# Design review: an antibody Fv against bacterial dodecin

A lysine on a loop of the target is the most distinctive residue of this site. In the starting design, the antibody's light chain meets it with a salt bridge, a backbone hydrogen bond and a tryptophan packed alongside. The target is dodecin, a small bacterial flavoprotein, and much of the remaining site lies on the helix leading into that loop. All structures and outcomes here are computed, so each verdict rests on a prediction rather than a laboratory measurement.

Target sequence: MSHHTYKIIELVGSSPIGTDDAIKSAIAKASLTVKHLEWFEVVETRGHIVDGAVAHFQVTLKVGFRIED

Starting design: VH: EVQLVQSGAEVKKPGSSVKVSCKASGGIFKNYSFSWVRQAPGQGLEWMGAIIVAFNILNYAQKFQGRVTITADESTSTAYMELSSLRSEDTAVYYCARSRLGGTALEYWGQGTLVTVSS VL: NFMLTQPHSVSESPGKTVTISCTRSSGSIGDHWVQWYQQRPGSAPTTVIYEDDKRPSGVPDRFSGSIDSSSNSASLTISGLKTEDEADYYCQSYDSVEDARVFGGGTKLTVL

This is the structural model for those sequences.
Amino acid sequence: MSHHTYKIIELVGSSPIGTDDAIKSAIAKASLTVKHLEWFEVVETRGHIVDGAVAHFQVTLKVGFRIED
Amino acid sequence: EVQLVQSGAEVKKPGSSVKVSCKASGGIFKNYSFSWVRQAPGQGLEWMGAIIVAFNILNYAQKFQGRVTITADESTSTAYMELSSLRSEDTAVYYCARSRLGGTALEYWGQGTLVTVSS
Amino acid sequence: NFMLTQPHSVSESPGKTVTISCTRSSGSIGDHWVQWYQQRPGSAPTTVIYEDDKRPSGVPDRFSGSIDSSSNSASLTISGLKTEDEADYYCQSYDSVEDARVFGGGTKLTVL
């Protein structure tokens, strides 16, 4: 591999379970339609609080994918 | 060894519902996505929807939105598809098909379940 | 919303080569993976090509897939045709707006 070009997309994963679940589900969904997903980078983690509890976790990701030649 | 074994043929009246099962073996059930694809007699393949088991992510084809419910039971390694408000044009063979999480191919297919809707 | 258009039928003699086209009506064919499925009469479909041009284990190398961006189409090519290749063939791609798989209308291959 010496001449690959990549694009980056930004995703927000959401999960009532945890940040790992939010990341994995976002990647699974993106993989349905985007070819060659290769890495992700967490940009930020946020959460929604209701009645003193975390209702869901929100993770903003940059996901890199290879453009075909 | 991967197998998808579907429930037997059914005859239904218009207006009723049908629930087809798909028991999966081989691999860890929650690591997969299960699609439902139907084929009316003499016709082509039509994707109905899918479930990503690990995350309970459901996608339904727009044509079936509101009539189809796809579920999965991890304890029995079984996926289900329920189609309601049946019409004669819903007469078809219904297939389940498995793909890997993030995978592209419908790699393994069940044997198909014939659902006949007649008055 | 888009369609994948395949010829309704194709025929060719044993030993020859056939190409089945799959033309996408809107959006770029190259933006999403294309799969090809073979369905023999009375049987469930099986995968013969995935991710545009890859063969599953057990699929002979006389089956090949390709993408042509200029005609916005995918192709399944079967060389060295055998009578056992007589089947229906479906292409499949993705609708990223609806998060759905979309099948082509299918092509009946007759080996004369």

Binder residues carry the prefix H: for the heavy chain or L: for the light chain, and unprefixed residues belong to the target. Numbering is sequential along each chain and follows no antibody scheme. Each mutant is built on and compared with the reference, meaning the best design so far, which at first is the starting design.

## The CDR3 loops and CDR-L1 along the helix

The binder bearing H:p.Leu101Met/L:p.Ser96Met is predicted to stick to the target less well than the reference. In the reference, H:Leu101 of CDR-H3 rests against Ala28, and L:Ser96 of CDR-L3 lies against Thr33. The mutant cannot be placed reliably on the target, so its contacts are unknown. Methionine may be too long for the space that serine fills, but either edit could be responsible, and neither is kept.

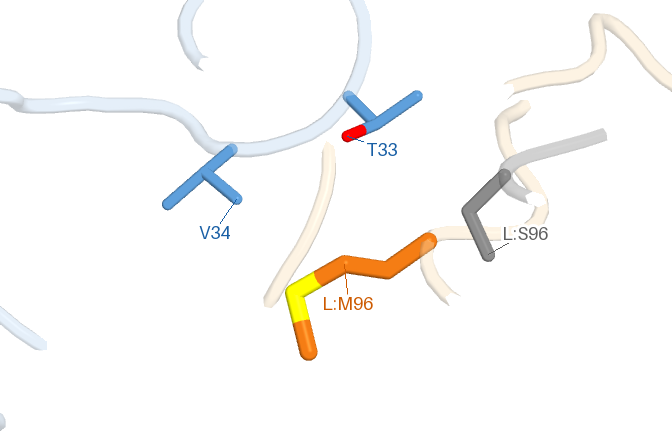
The L:p.Ser96Met edit near Thr33 and Val34, with the old side chain in gray, the new one in orange and target residues in blue. Dashes in these pictures mark polar contacts in a single prediction; the discussion ignores those that don't recur across predictions.

Variant L:p.Asp31Asn/L:p.Tyr94Arg brings a large loss of predicted affinity. Both original residues make only marginal contact: L:Asp31 of CDR-L1 with Thr33 and Lys35, and L:Tyr94 of CDR-L3 with Leu32 and Thr33. No dependable bound structure emerges for the mutant. Together, the edits remove a negative charge and add a positive one near a lysine-rich surface, which could be unfavorable, and arginine seems a poor partner for the nonpolar Leu32.

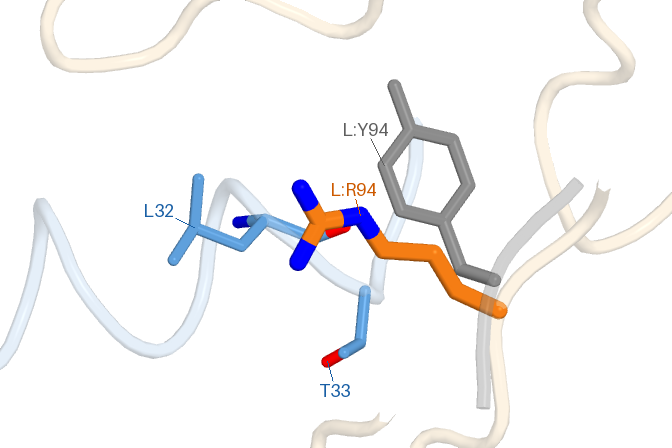
The L:p.Tyr94Arg edit, shown with target Leu32 and Thr33.

If we introduce L:p.His32Tyr/L:p.Tyr94Phe, we see looser predicted binding. L:His32 of CDR-L1 forms a hydrogen bond to the backbone of Thr33 in the reference, while L:Tyr94 grazes the same end of the helix. The positions of the new rings are uncertain. A larger tyrosine may be unable to reproduce the histidine's bonding geometry, although this pair does not separate the effects of its edits.

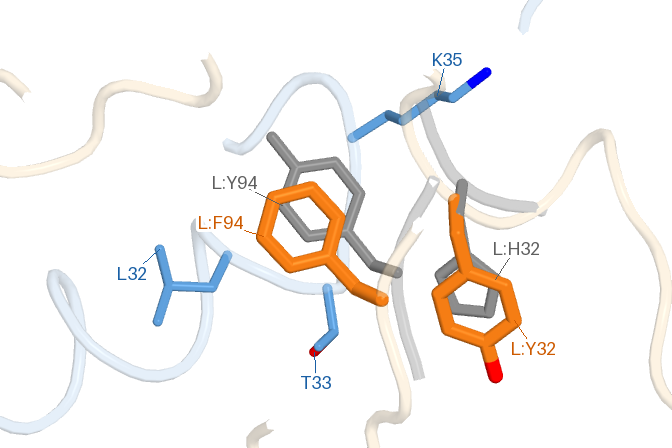
The L:p.His32Tyr/L:p.Tyr94Phe edits, shown with target Leu32, Thr33 and Lys35.

## CDR-H2 on the helix face

Mutant H:p.Phe55Gln has diminished target binding in the prediction. H:Phe55 of CDR-H2 spreads across Asp21, Lys24, Ser25 and Ala28, on successive turns of the helix. With glutamine there, the binding arrangement is no longer clear. Although most of these target residues are polar, their carbon atoms offer a surface for a flat ring, and a flexible amide probably covers it less well.

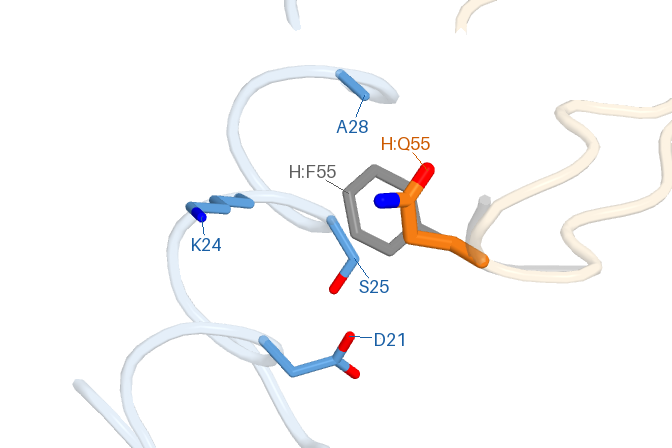
The H:p.Phe55Gln mutant laid onto the reference pose, with target Asp21, Lys24, Ser25 and Ala28.

## The light chain around Leu32, Thr33 and Lys35

After L:p.His32Asp, the binder is expected to hold the target far more loosely than the reference does. The edit removes the imidazole that bonds to the Thr33 backbone, and no trustworthy contacts can be assigned to the aspartate. A carboxylate normally cannot donate a hydrogen bond and is costly to strip of water. That may outweigh any attraction to nearby Lys35.

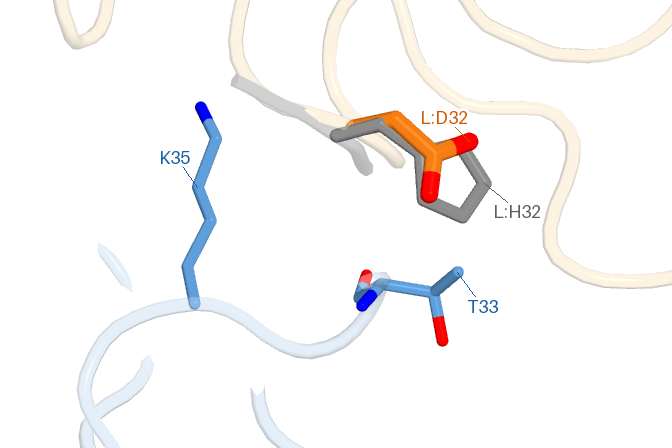
The L:p.His32Asp mutant laid onto the reference pose, with target Thr33 and Lys35.

In the L:p.Tyr94Trp/L:p.Ser96Thr variant, predicted recognition of the target is poorer. Both edits enlarge CDR-L3 side chains near Thr33, which the serine packs against and the tyrosine only skims. Crowding by the indole or by threonine's extra methyl group is plausible, but the modelled complex is too uncertain to confirm it.

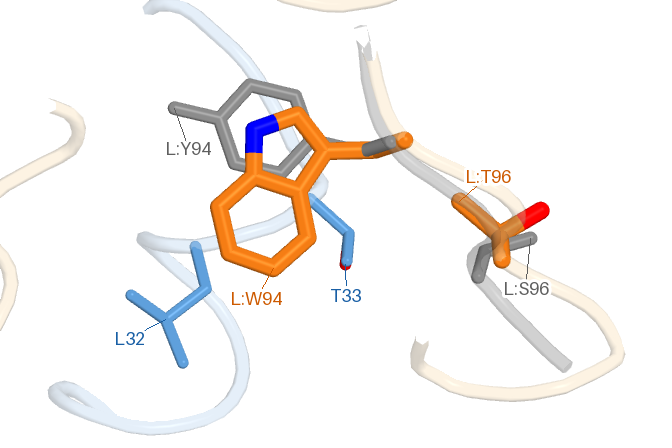
The L:p.Tyr94Trp/L:p.Ser96Thr edits beside target Leu32 and Thr33.

The binder bearing L:p.Tyr94Phe alone is computed to bind less well than the reference. Only a hydroxyl group is removed, from a residue at the fringe of Leu32 and Thr33. Those faint contacts do not explain the loss, and the mutant offers no reliable geometry to inspect. Simply making this ring less polar does not help.

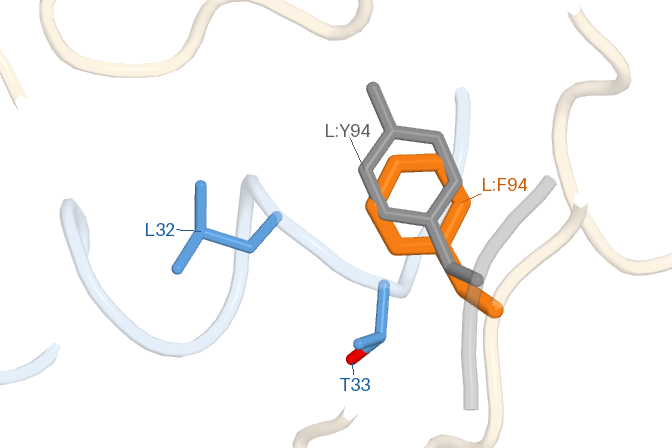
The L:p.Tyr94Phe edit beside target Leu32 and Thr33.

Variant H:p.Leu101Phe/L:p.Tyr94Phe shows a loss of predicted affinity. It repeats the hydroxyl removal and swaps the leucine lying on Ala28 for a rigid ring, leaving the placement of both side chains unresolved. Because the light-chain edit is unfavorable by itself, this result says little about H:Phe101, except that it does not rescue the design.

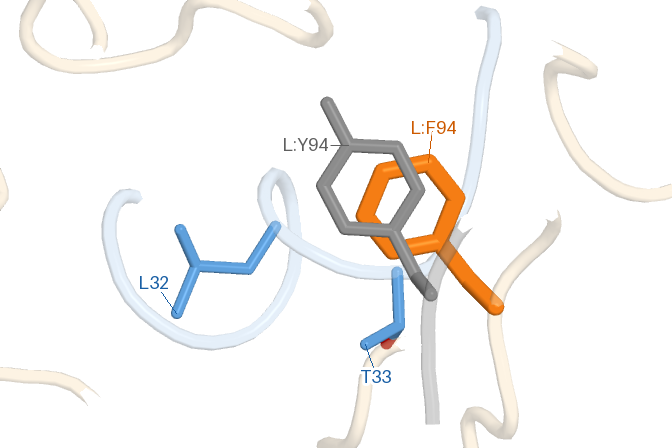
The L:p.Tyr94Phe edit of this double mutant, with target Leu32 and Thr33.

If we introduce H:p.Leu101Val/L:p.Trp33Arg, the modelled binding is far looser. L:Trp33 is a framework residue, yet it packs directly against Lys35 and His36. Arginine exchanges that broad aromatic surface for a positive charge beside the lysine, while the shorter valine may not reach Ala28 as leucine does. Both explanations are inferences, since the mutant has no well-defined bound position. The starting design remains the reference.

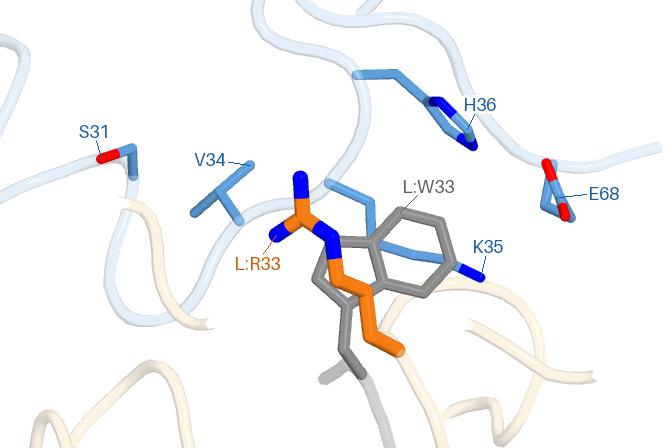
The L:p.Trp33Arg edit, shown with target Ser31, Val34, Lys35, His36 and Glu68.

Mutant L:p.His32Val/L:p.Tyr94Met has greatly enhanced predicted binding and becomes the reference. L:Val32 gives up the histidine's hydrogen bond to the Thr33 backbone and packs against that residue instead. L:Met94 settles onto Leu32 and Thr33, which the tyrosine hardly reaches.

The leucine side chain and the threonine methyl group form a small nonpolar patch. A compact valine and a flexible methionine probably fit it better than the rings and charges tried at these positions, enough to outweigh the lost hydrogen bond. The gain belongs to the pair, since neither edit is tested alone, and both are carried forward.

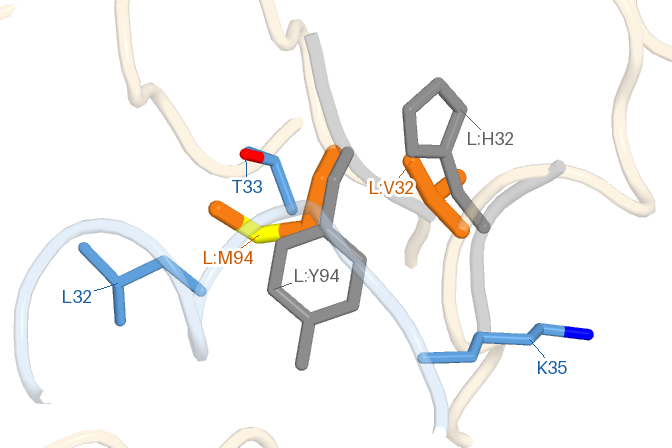
The L:p.His32Val/L:p.Tyr94Met edits, shown with target Leu32, Thr33 and Lys35.

## Glancing contacts in CDR-H3 and the light-chain loops

After H:p.Gly102Arg, the binder is predicted to grip the target far more loosely than the reference does. H:Gly102 of CDR-H3 sits just within reach of Ala28, Ser31 and Leu32, and the arginine mutant finds no convincing placement. There may be no room for a long side chain so near the helix, or the loop may need a backbone shape that glycine adopts most easily.

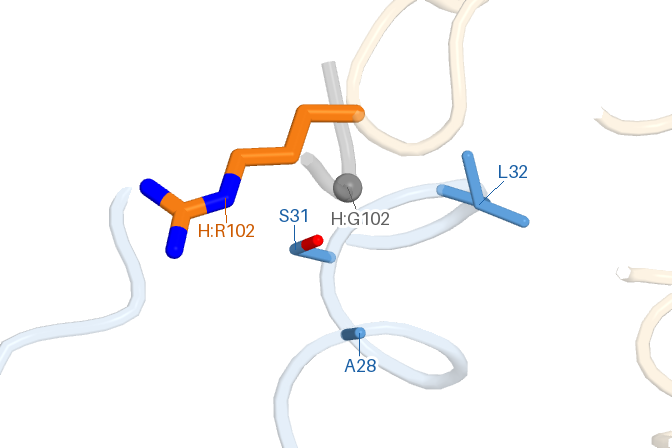
The H:p.Gly102Arg edit, shown with target Ala28, Ser31 and Leu32.

In the L:p.Asp31Thr/L:p.Asp95Thr variant, computed recognition of the target is much poorer. L:Asp31 only brushes Thr33 and Lys35, and L:Asp95 of CDR-L3 only brushes Thr33. The threonines cannot be located with confidence, and direct contacts do not account for so large a drop. The aspartates might support the shapes of their loops or attract the target's lysines at a distance. Both stay in the design.

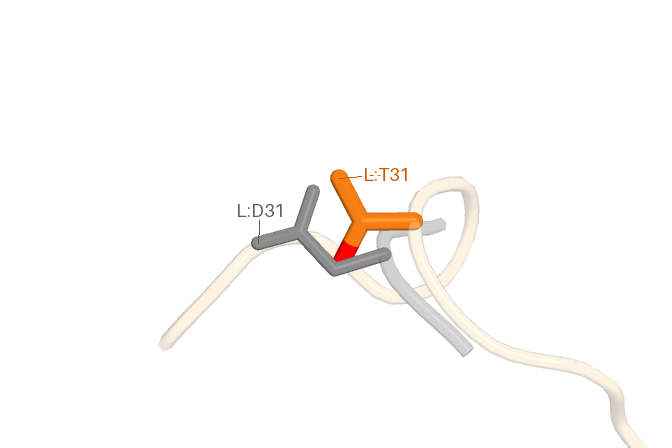
The L:p.Asp31Thr edit, with no target residue close enough to be drawn.

The binder bearing H:p.Gly103Gln is predicted to stick to the target better than the reference, and the edit is carried forward. Glycine and glutamine alike make only slight contact with Leu32, so the contacts leave the gain unexplained. One possibility is that replacing glycine limits the flexibility of CDR-H3 and favors its bound shape. Neighboring glycines in one loop may therefore deserve separate tests.

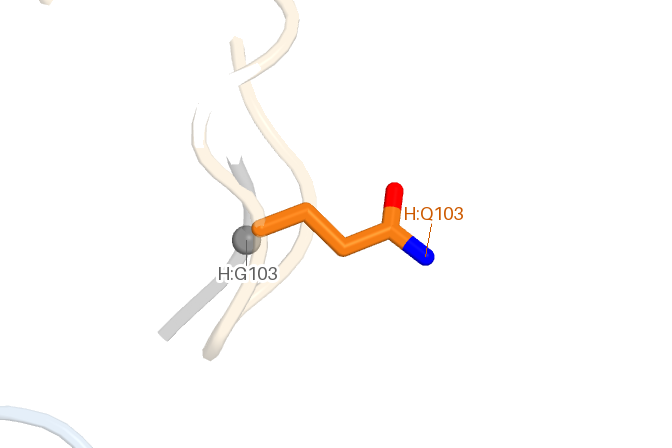
The H:p.Gly103Gln edit, with no target residue near enough to appear.

## Heavy- and light-chain contacts from Asp21 to His36

Variant H:p.Ile52Met/L:p.Asp99Glu brings a gain in predicted affinity and becomes the reference. In CDR-H2, H:Ile52 scarcely meets Leu32, whereas H:Met52 lies against both Ala28 and Leu32. In CDR-L3, L:Glu99 keeps the aspartate's salt bridge to Lys29 and adds packing against that lysine.

Each edit preserves the character of the side chain while extending its reach, which may be why the pair helps, though their separate shares are unknown. There is also a trade: H:Phe55 and H:Leu101 cease to pack against Ala28 as the methionine takes up that contact.

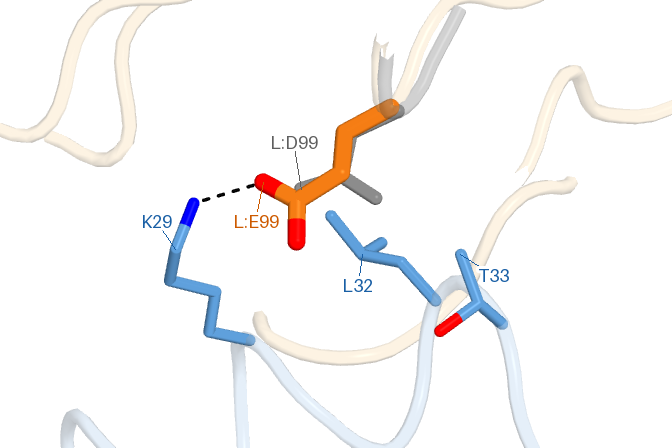
The L:p.Asp99Glu edit, shown with target Lys29, Leu32 and Thr33.

If we introduce H:p.Phe55Thr/L:p.Trp33Gln, we see far looser binding in the prediction. In the reference, H:Phe55 covers Asp21, Lys24 and Ser25, and L:Trp33 lies along Lys35 and His36. The mutant replaces both rings with smaller polar groups and yields no credible bound arrangement. This agrees with the earlier losses involving these positions and suggests that aromatic packing holds both ends of the site, although only the phenylalanine has been edited alone.

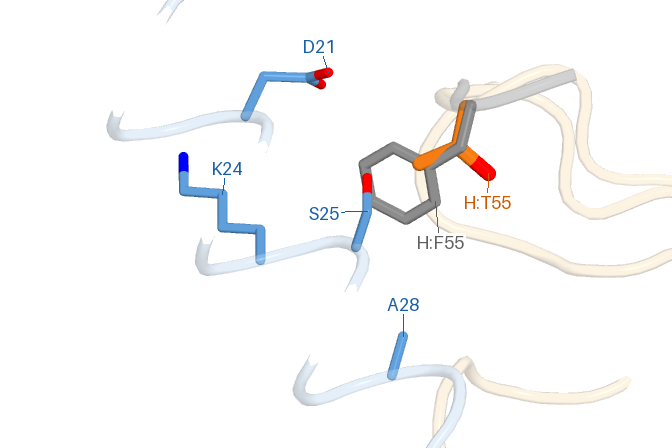
The H:p.Phe55Thr edit, shown with target Asp21, Lys24, Ser25 and Ala28.

Mutant L:p.Val32Gly has diminished predicted binding, so the valine stays. L:Val32 rests on Thr33, whereas glycine loses that packing and makes only a passing contact with Lys35. This suggests that valine contributes more than the mere removal of histidine's bulk, either through its own packing or by keeping CDR-L1 less flexible than glycine would.

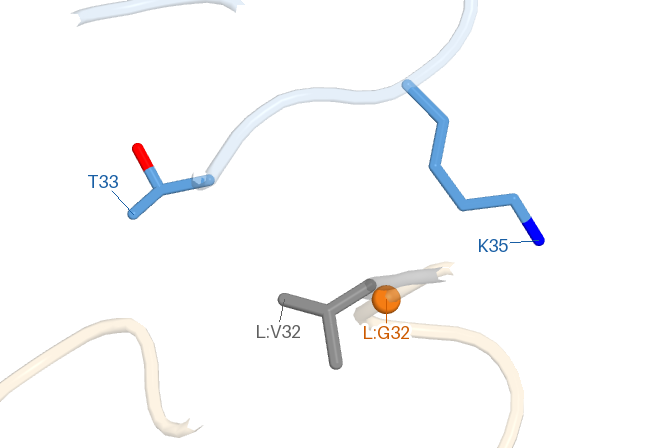
The L:p.Val32Gly edit, shown with target Thr33 and Lys35.

## The whole interface

The best design overall carries H:p.Ile52Met/H:p.Gly103Gln in the heavy chain and L:p.His32Val/L:p.Tyr94Met/L:p.Asp99Glu in the light chain. Its predicted binding is far better than that of the starting design, and its interface is modelled with confidence.

Final design: VH: EVQLVQSGAEVKKPGSSVKVSCKASGGIFKNYSFSWVRQAPGQGLEWMGAIMVAFNILNYAQKFQGRVTITADESTSTAYMELSSLRSEDTAVYYCARSRLGQTALEYWGQGTLVTVSS VL: NFMLTQPHSVSESPGKTVTISCTRSSGSIGDVWVQWYQQRPGSAPTTVIYEDDKRPSGVPDRFSGSIDSSSNSASLTISGLKTEDEADYYCQSMDSVEEARVFGGGTKLTVL

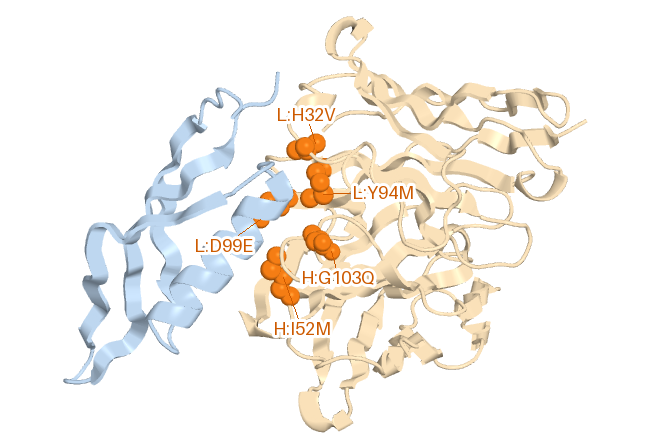
The whole final complex, with the target in pale blue, the binder in pale orange and the side chains that differ from the start as orange spheres.

At the center of this site, the predictions favor nonpolar, nonaromatic side chains against Ala28, Leu32 and Thr33. In the final complex, H:Met52, H:Thr104 and L:Met94 gather around Leu32, with H:Met52 also covering Ala28. Thr33 is met by the small L:Val32 and L:Ser96.

At the ends of the site, they favor aromatic rings: H:Phe55 over Asp21, Lys24 and Ser25, and L:Trp33 against Lys35 and His36. Acidic partners complete the arrangement, with L:Glu99 paired to Lys29 and L:Asp52 of CDR-L2 to Lys35, which also bonds to the backbone of L:Gly30. L:Asp52 lies close to the like-charged Glu68, and no mutant tests that compromise.

The predictions argue against glutamine in place of H:Phe55, arginine in place of H:Gly102, and aspartate or glycine in place of L:Val32. On evidence that comes mostly from paired edits, they also discourage rings or arginine in place of L:Met94, enlarging L:Ser96, replacing L:Trp33 with a polar residue, and neutralizing L:Asp31 and L:Asp95. The favored binder combines close aliphatic packing in the middle, a ring at each end, and carboxylates that reach Lys29 and Lys35.